# Fitting a nanobody to a DUF3630 family protein

The nanobody covers a patch of helix, strand and loop on a DUF3630 family protein from Fodinibius, where hydrophobic side chains lie among charged and polar ones. All structures and outcomes here are computed, not measured.

Target sequence: MKNTNTVLIQKDNLCIEQCSCCDNIHLMYQSLLLKFTPESFADFEAALSKLDFENRAITFGDGTDKMLINTPQKEIQLCFTKKEFELLRQSLKEALLMLEVSHILYG

Starting nanobody: QVQLVESGGGLVRTGGSLRLSCAASGSSSEIWLAKWYRQAPGLQREWIATIYIDGSTEYASSVEGRFTGSRENEETVYLYLNNLEPEDTAVYYCEVWTGDFNDYYWGQGTQVTVSS

Structure prediction before any mutation:
């Protein structure tokens, strides 16, 4: 199977690709597939870079702390442990750098 | 799901000040970032400021030092326009992102007119 998308970052259970057809960005992490325009991807990274996990995390009944991120469906929220949140945030930053390098070299 | 209301525009003299407001309401209406744009007649839309969830801000060079963004609460941001010049005359728009991945919400704009 040929993959026409450009892989920006590949780590563990996290992959970020840019679609060749529309330049949209797909973030695949664990069981999630999140889709962004290039602008909304940059905004997502910027917003997450401003979050403080300890200030926003919620302690669940089992004692674990999770960062919650809303979705358009109010019954569905994404939740991340600190380790998961930091991996996500670092990977978003790296993917943006890869987009910038790609644009300079090829675009 | 989210309704956005911009307000605060008006007519002011050169050197005057205004406060623009951008308020979101509805389900999941916490503002993660708000972008202020303006569009003068016959010109392309110009980004002028971004206000982030932690209250930090970024500005276009054209307005830096004169305009100040602030976050009032989870659902409301302001843009303070100071030392206004005729060149600042435009419709000002607020575009907000509530963490909804691909959806932004826009208001209808608020007119700012600066007379000499």
């Amino acid at each position: 199977m040929k993959n026409t998308n450009t892989v920006l970052i590949q780590k563990d259970n996290l992959c970020i690709e840019q679609c060749s057809c529309c330049d949209n960005i797909h973030l695949m992490y664990q069981s999630l597939l999140l889709k962004f325009t290039p602008e909304s991807f940059a905004d997502f990274e910027a917003a997450l870079s401003k979050l403080d996990f300890e200030n926003r995390a919620i302690t669940f009944g089992d004692g674990t702390d999770k960062m919650l991120i809303n979705t358009p469906q109010k019954e569905i929220q994404l939740c991340f442990t600190k380790k998961e949140f930091e991996l996500l945030r670092q990977s978003l930053k790296e993917a943006l750098l890869m987009l910038e390098v790609s644009h300079i070299l090829y675009g | 799901q989210v309704q956005l209301v911009e307000s605060g525009g008006g007519l002011v003299r050169t050197g005057g000040s205004l406060r623009l407001s951008c308020a979101a309401s509805g389900s999941s209406s916490e503002i993660w970032l708000a972008k202020w744009y303006r569009q003068a007649p016959g010109l392309q839309r110009e980004w002028i400021a971004t206000i982030y969830i932690d209250g930090s801000t970024e500005y276009a060079s054209s307005v830096e030092g004169r305009f100040t963004g602030s976050r009032e609460n989870e659902e409301t941001v302001y843009l303070y326009l100071n030392n206004l010049e005729p060149e600042d005359t435009a419709v000002y728009y607020c575009e907000v992102w509530t963490g909804d991945f691909n959806d932004y919400y826009w208001g209808q704009g608020t007119q700012v007119t600066v007379s000499s």

Numbering runs sequentially along each chain, without an antibody scheme. Each round mutates the best design so far, within the binder's CDR loops.

## Round 1

Problem: In CDR2, Y52 rests against target A46 and K50. What does Y52R do?

Solution: Computed binding goes down sharply, and the mutation is dropped. No reliable pose emerges, but arginine plausibly suffers from losing the aromatic ring and bringing positive charge near target K50.

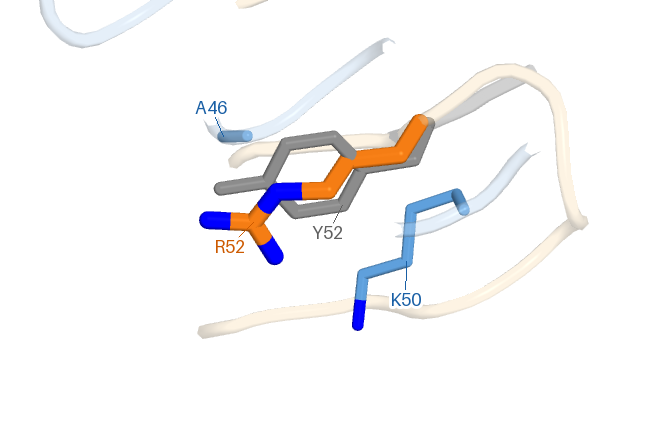
Y52R overlaid on the earlier pose, with the old side chain gray, the new one orange, and target A46 and K50 blue. Only one of the repeated predictions is pictured each time, with dashes for its possible hydrogen bonds; the text counts only contacts that most of the models share.

## Round 2

Problem: Binder K35 in CDR1 forms salt bridges with target E39 and D43, while I53 in CDR2 touches target K50 and L51. How does K35N+I53F fare?

Solution: The pair is far inferior by the score and is discarded. Its placement is uncertain; lost charge pairing or a bulky ring could be responsible.

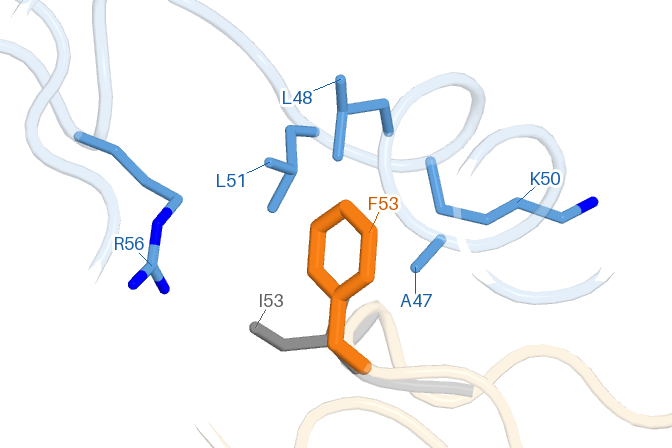
I53F overlaid on the earlier pose, near target K50, L51 and R56.

## Round 3

Problem: E30 in CDR1 pairs with target R56. In CDR3, D100 touches target P72, and Y104 contacts target S40 and hydrogen-bonds to target D43. What follows from E30I+D100N+Y104F?

Solution: The predicted effect is negative, so none is kept. Binder N100 and the G99 backbone gain hydrogen bonds to target N70, but these apparently cannot offset losing the salt bridge and the tyrosine's hydrogen bond.

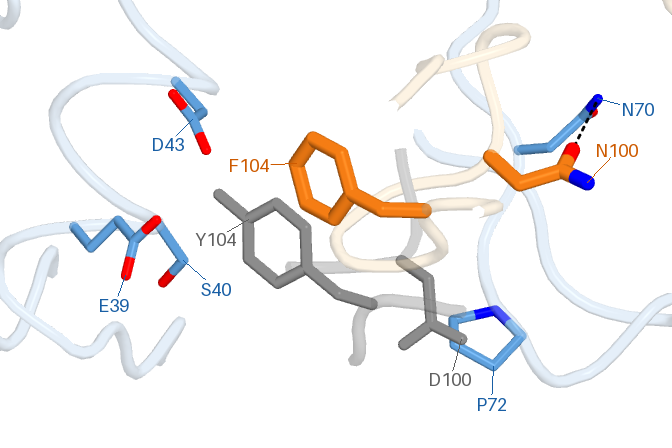
Y104F and D100N with target S40, D43, N70 and P72.

## Round 4

Problem: Binder E30 pairs with target R56, and binder N102 meets the target's F36 while hydrogen-bonding to its K35 backbone and S40. What about E30D+N102Y?

Solution: Computed binding goes down, and both are dropped. The shorter aspartate hardly reaches target R56, and tyrosine keeps the backbone bond but loses the one to target S40. Either loss could matter.

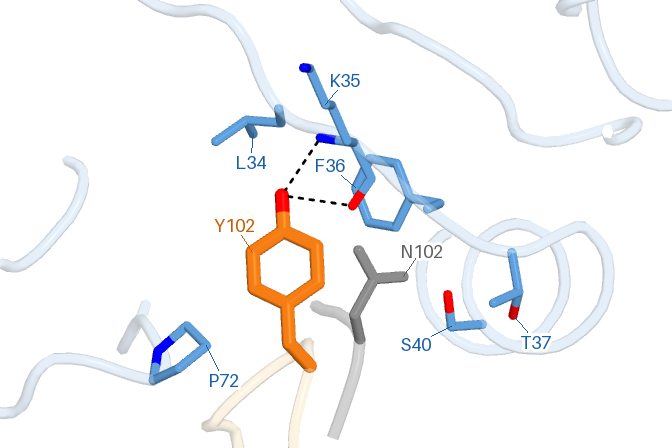
N102Y with target K35, F36 and S40.

## Round 5

Problem: W97 in CDR3 lies against the target's helical F44 and A47. What happens with W97Y?

Solution: Computed binding goes up, and W97Y is carried forward. The smaller ring keeps target A47 but loses target F44, so the contacts do not explain the gain.

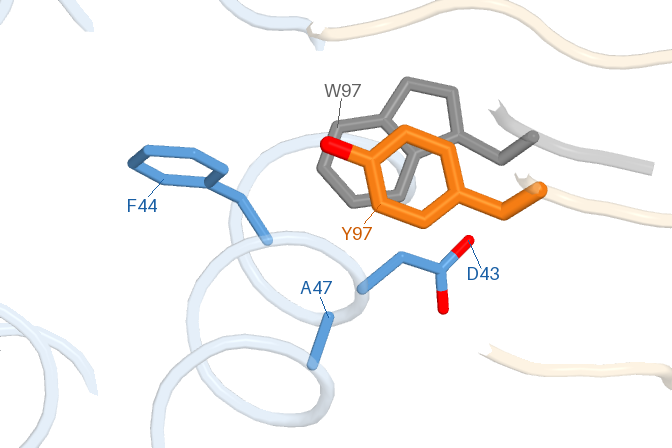
W97Y with target D43, F44 and A47.

## Round 6

Problem: Binder L33 touches target D43, binder I53 meets target K50 and L51, and binder G99 grazes target I69 and N70. How does L33I+I53L+G99R compare?

Solution: Computed binding is about unchanged, and the set is not adopted. The two aliphatic swaps keep their partners, suggesting tolerance for similar shapes. Arginine rests on target N70, while binder S56 loses its hydrogen bond to target K50.

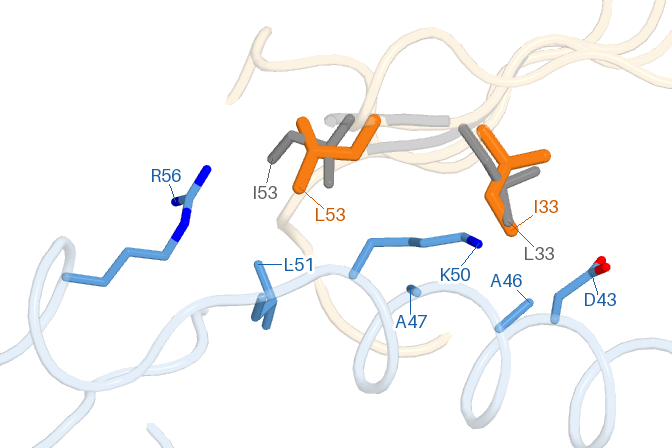
I53L and L33I with target D43, K50 and L51.

## Round 7

Problem: Binder I53 contacts target K50 and L51, and binder D100 now hydrogen-bonds to target N70. F101 in CDR3 sits among target L34, F36, F44 and T71. What does I53V+D100E+F101Y do?

Solution: The predicted effect is roughly neutral, and the best design so far stands. Valine keeps its contacts, and glutamate trades a hydrogen bond for packing. Tyrosine loses target F44 and T71 but bonds to the target's K35 backbone, perhaps compensating.

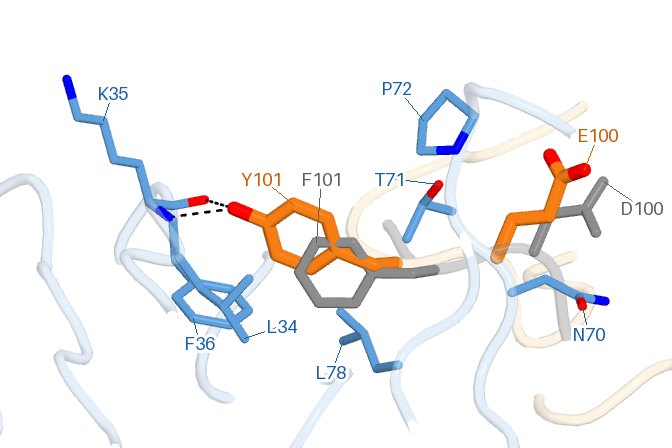
F101Y and D100E with target L34, K35, F36 and N70.

## Round 8

Problem: The binder's acidic E30, D54 and D103 meet target R56, K50 and P72, respectively. What comes of E30D+D54A+D103V?

Solution: Computed binding drops steeply, and the set is rejected. With no dependable pose, weaker attraction to the target's basic residues is only a possible cause.

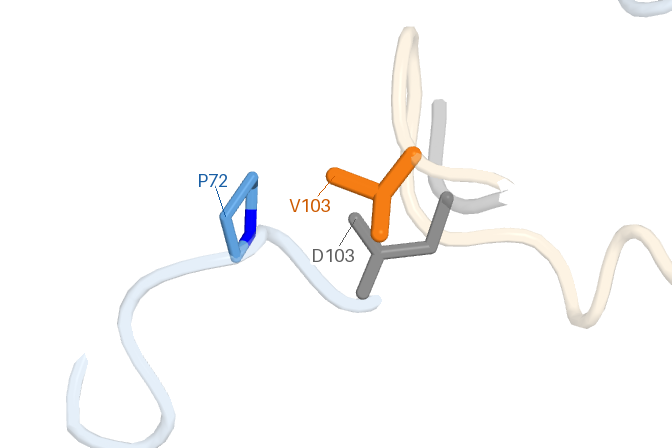
D103V with target P72.

## Round 9

Problem: Binder Y52 covers target A46 and K50, binder G99 skims target I69 and N70, and binder F101 contacts target L34, F36, F44 and T71. How does Y52N+G99E+F101Y fare?

Solution: It is far inferior by the score and is dropped, with no trustworthy pose. Since F101Y is tolerated in round 7, suspicion falls on the lost ring at 52 or the new charge at 99.

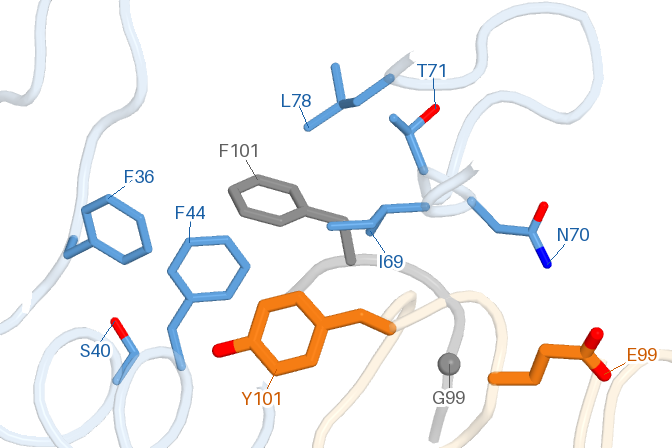
F101Y and G99E overlaid on the earlier pose, near target F36, F44, I69 and N70.

## Round 10

Problem: Besides contacting target L34, F36, F44 and T71, binder F101 shares a backbone hydrogen bond with target N70. What does F101R do?

Solution: The predicted effect is negative, so phenylalanine stays. Arginine gives up all those contacts for target P72, probably because its charge suits the hydrophobic cluster poorly.

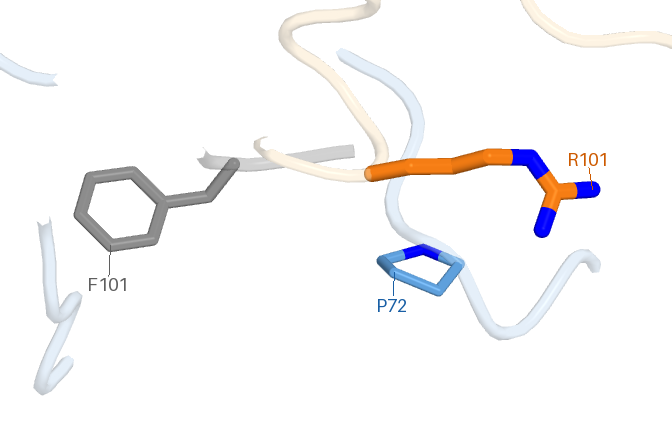
F101R near target P72, with the old binder overlaid on the new pose.

## Round 11

Problem: Binder S56 and N102 hydrogen-bond to target K50 and S40, respectively. What results from S56E+N102D?

Solution: Computed binding goes down, and neither is retained. Glutamate gains a salt bridge to target K50, but aspartate loses the bond to target S40. Unlike asparagine, its side chain cannot donate hydrogen bonds, which may matter here.

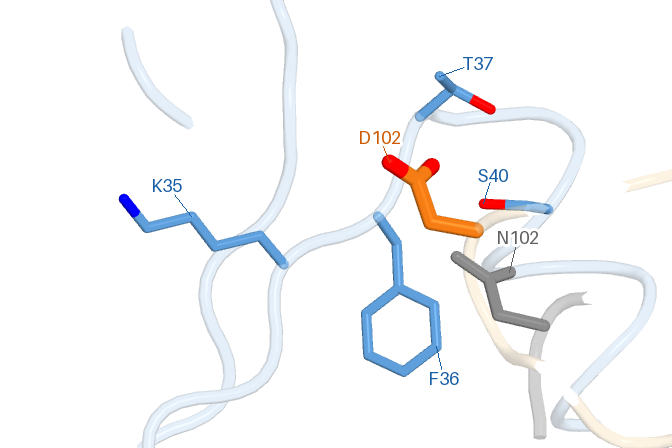
N102D with target K35, F36, T37 and S40.

## Round 12

Problem: Binder E30 pairs with target R56, while binder G99 brushes target I69 and N70. What about E30Y+G99K?

Solution: The predicted effect is strongly negative, and the pair is discarded. The pose is unresolved, though removing an acid and adding a base may disfavor the approach to target R56.

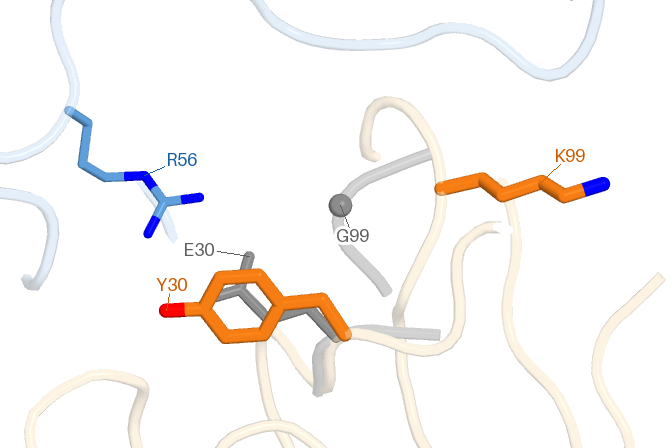
E30Y and G99K overlaid on the earlier pose, with target R56.

## Round 13

Problem: Binder K35 bridges to target E39 and D43. What happens with K35S?

Solution: The variant is inferior by the score, so lysine stays. Serine makes no lasting target contact and the nanobody sits differently, suggesting that the positive charge helps position it on the acidic stretch of helix.

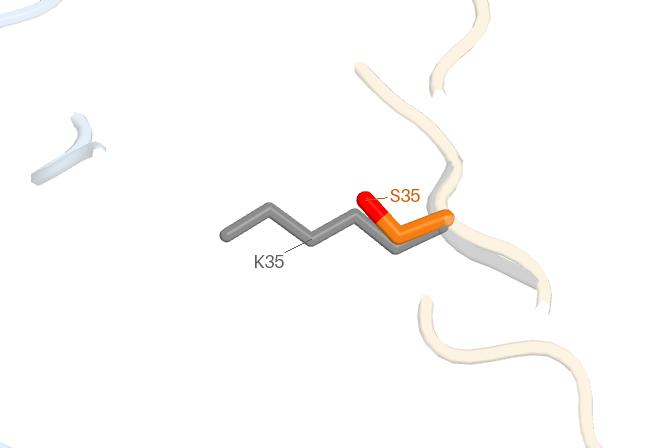
K35S with the old binder overlaid on the new pose and no target residue close enough to draw.

## Round 14

Problem: S28 in CDR1 grazes target N70, and binder Y52 lies on target A46 and K50. How does S28I+Y52F compare?

Solution: Computed binding goes up sharply, and both are carried forward. Isoleucine has no stable contact, while phenylalanine keeps tyrosine's partners. Binder L33 gains target A46 and A47, and binder Y97 gains target F44, although binder K35 loses its bridge to target E39. Closer hydrophobic packing along the helix may be the reason, but neither mutation is tested alone.

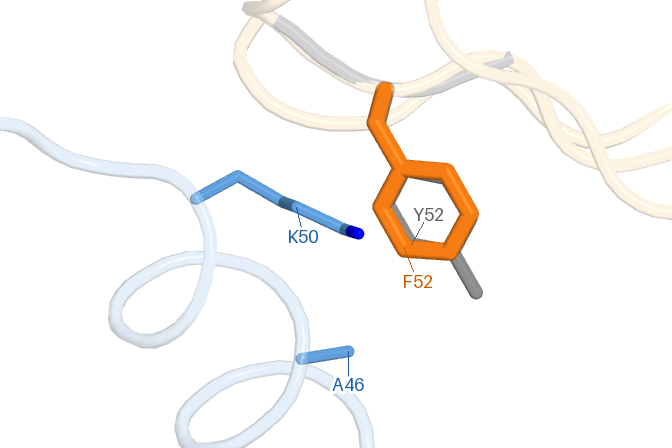
Y52F with target A46 and K50.

## Round 15

Problem: Binder F52 touches target A46 and K50, binder D100 bonds to target N70, and binder F101 contacts target L34, F36 and F44. What does F52Q+D100Q+F101I do?

Solution: Computed binding goes far down, and the set is dropped. Binder Q52 bonds to the target's A46 backbone, binder Q100 merely touches target N70, and isoleucine meets target F44, I69 and L78. Losing two aromatic rings may contribute.

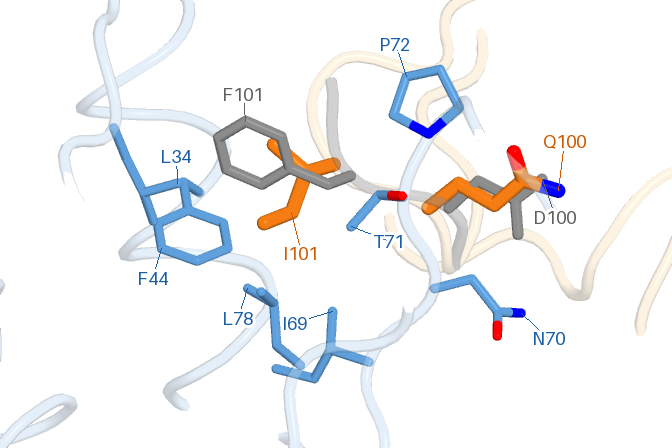
F101I and D100Q with target F44, I69, N70 and L78.

## Round 16

Problem: Binder D100 hydrogen-bonds to target N70. What follows from D100P?

Solution: The predicted effect is negative, and the best design so far stands. Proline reaches target F44 in a shifted pose, while binder W32 loses target L51 and binder L33 loses target A46 and A47. New CDR1 hydrogen bonds apparently do not repay that loss.

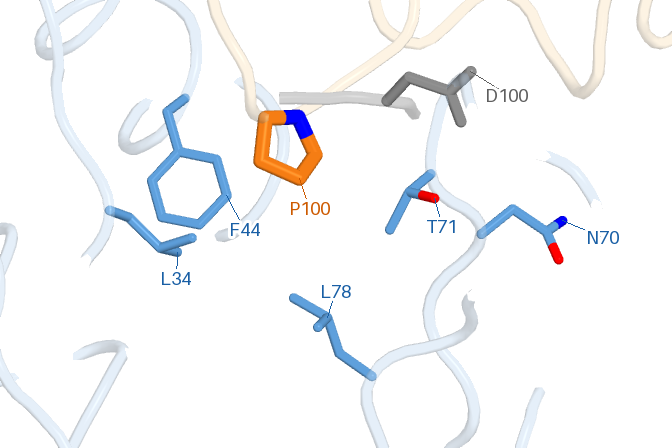
D100P near target F44, N70 and T71, with the old binder overlaid on the new pose.

## Round 17

Problem: W32 in CDR1 touches target A47, L51 and I69. Binder D100 bonds to target N70, and binder F101 meets target L34, F36 and F44. How does W32F+D100P+F101T fare?

Solution: The trio is superior by the score and is carried forward. In a shifted pose, binder F32 contacts target F44, A47, L48, I69 and N70, and proline covers target F36, F44 and T71. Threonine hydrogen-bonds to the target's K35 backbone, while binder S27 and S29 bond to target K74 and T71. Since proline alone lowers computed binding, the smaller residues at 32 and 101 may help accommodate it.

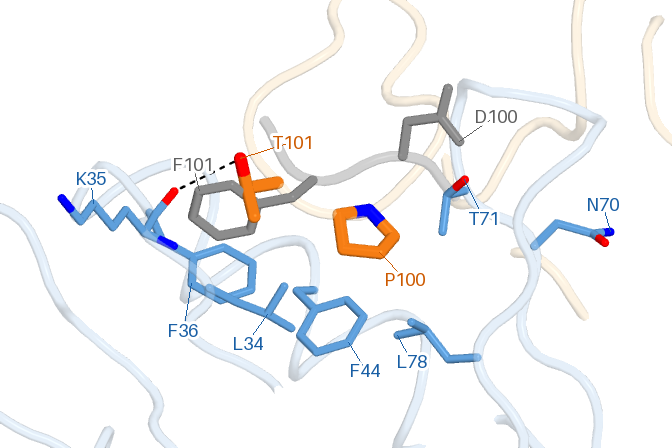
F101T and D100P near target K35, F36 and F44, with the old binder overlaid on the new pose.

## Round 18

Problem: Binder E30 engages target R56 and N70, while binder F32 and P100 share target F44, among other contacts. What comes of E30W+F32I+P100L?

Solution: Computed binding falls steeply, and none is kept. Tryptophan loses both polar interactions, isoleucine retains only target A47, and leucine leaves target F36 and F44. Poorer hydrophobic coverage probably contributes, despite a new salt bridge from binder E74 to target R56.

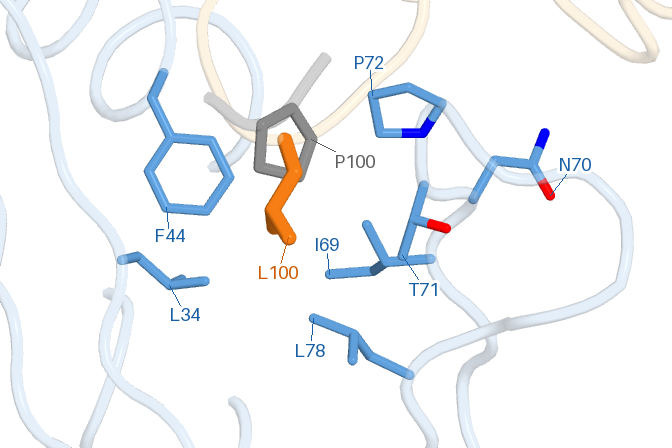
P100L with target L34, F44 and T71.

## Round 19

Problem: Binder L33 touches target D43, and binder P100 rests on target F36, F44 and T71. What does L33F+P100K do?

Solution: The predicted effect is strongly negative, and both are dropped. No convincing pose is found; a charge among the target's aromatic rings or crowding at binder position 33 could be the cause.

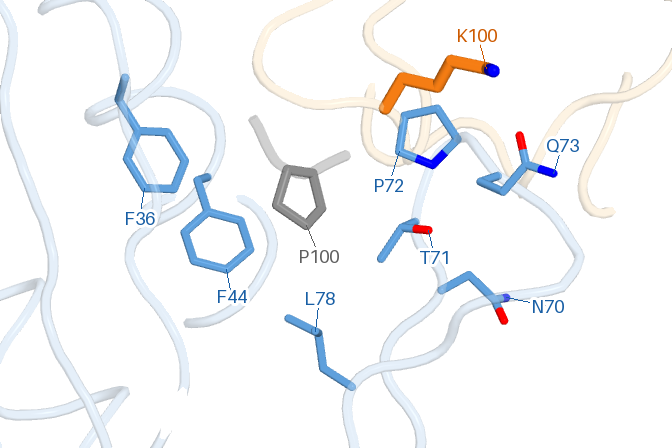
P100K overlaid on the earlier pose, near target F36, F44 and T71.

## What this target wants

The best design overall comes from round 17. It carries S28I+W32F+Y52F+W97Y+D100P+F101T, is far superior to the start by the score, and has a confidently predicted interface.

Final nanobody: QVQLVESGGGLVRTGGSLRLSCAASGSISEIFLAKWYRQAPGLQREWIATIFIDGSTEYASSVEGRFTGSRENEETVYLYLNNLEPEDTAVYYCEVYTGPTNDYYWGQGTQVTVSS

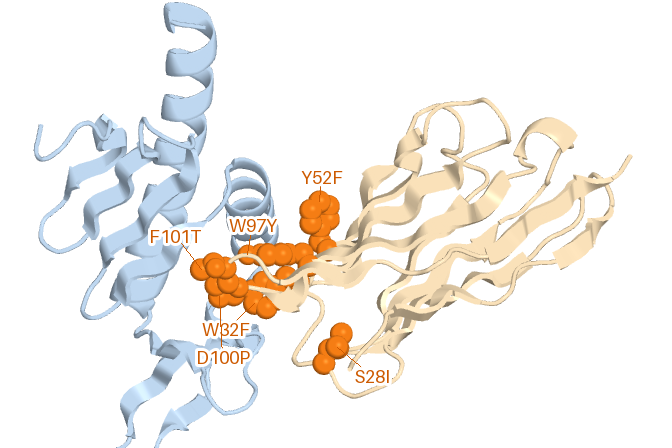
The final complex, with the target pale blue, the binder pale orange and the mutated side chains as orange spheres.

The predictions favor aromatic rings against the target's helical face: phenylalanine at binder positions 32 and 52 and tyrosine at 97, supported by aliphatic residues at 33 and 53. Target F36 and F44 appear to want hydrophobic cover, supplied by binder F101 or by P100 in combination with F32 and T101.

Around this core, they favor binder glutamate 30 reaching target R56, lysine 35 and tyrosine 104 engaging target D43, and asparagine 102 hydrogen-bonding to target S40 and nearby backbone.

They disfavor arginine at binder position 52 or 101, serine at 35, and proline at 100 on its own. Every variant that replaces binder E30 or N102, or removes the ring at 52, also has lower computed binding, though most of that evidence comes from combined mutations.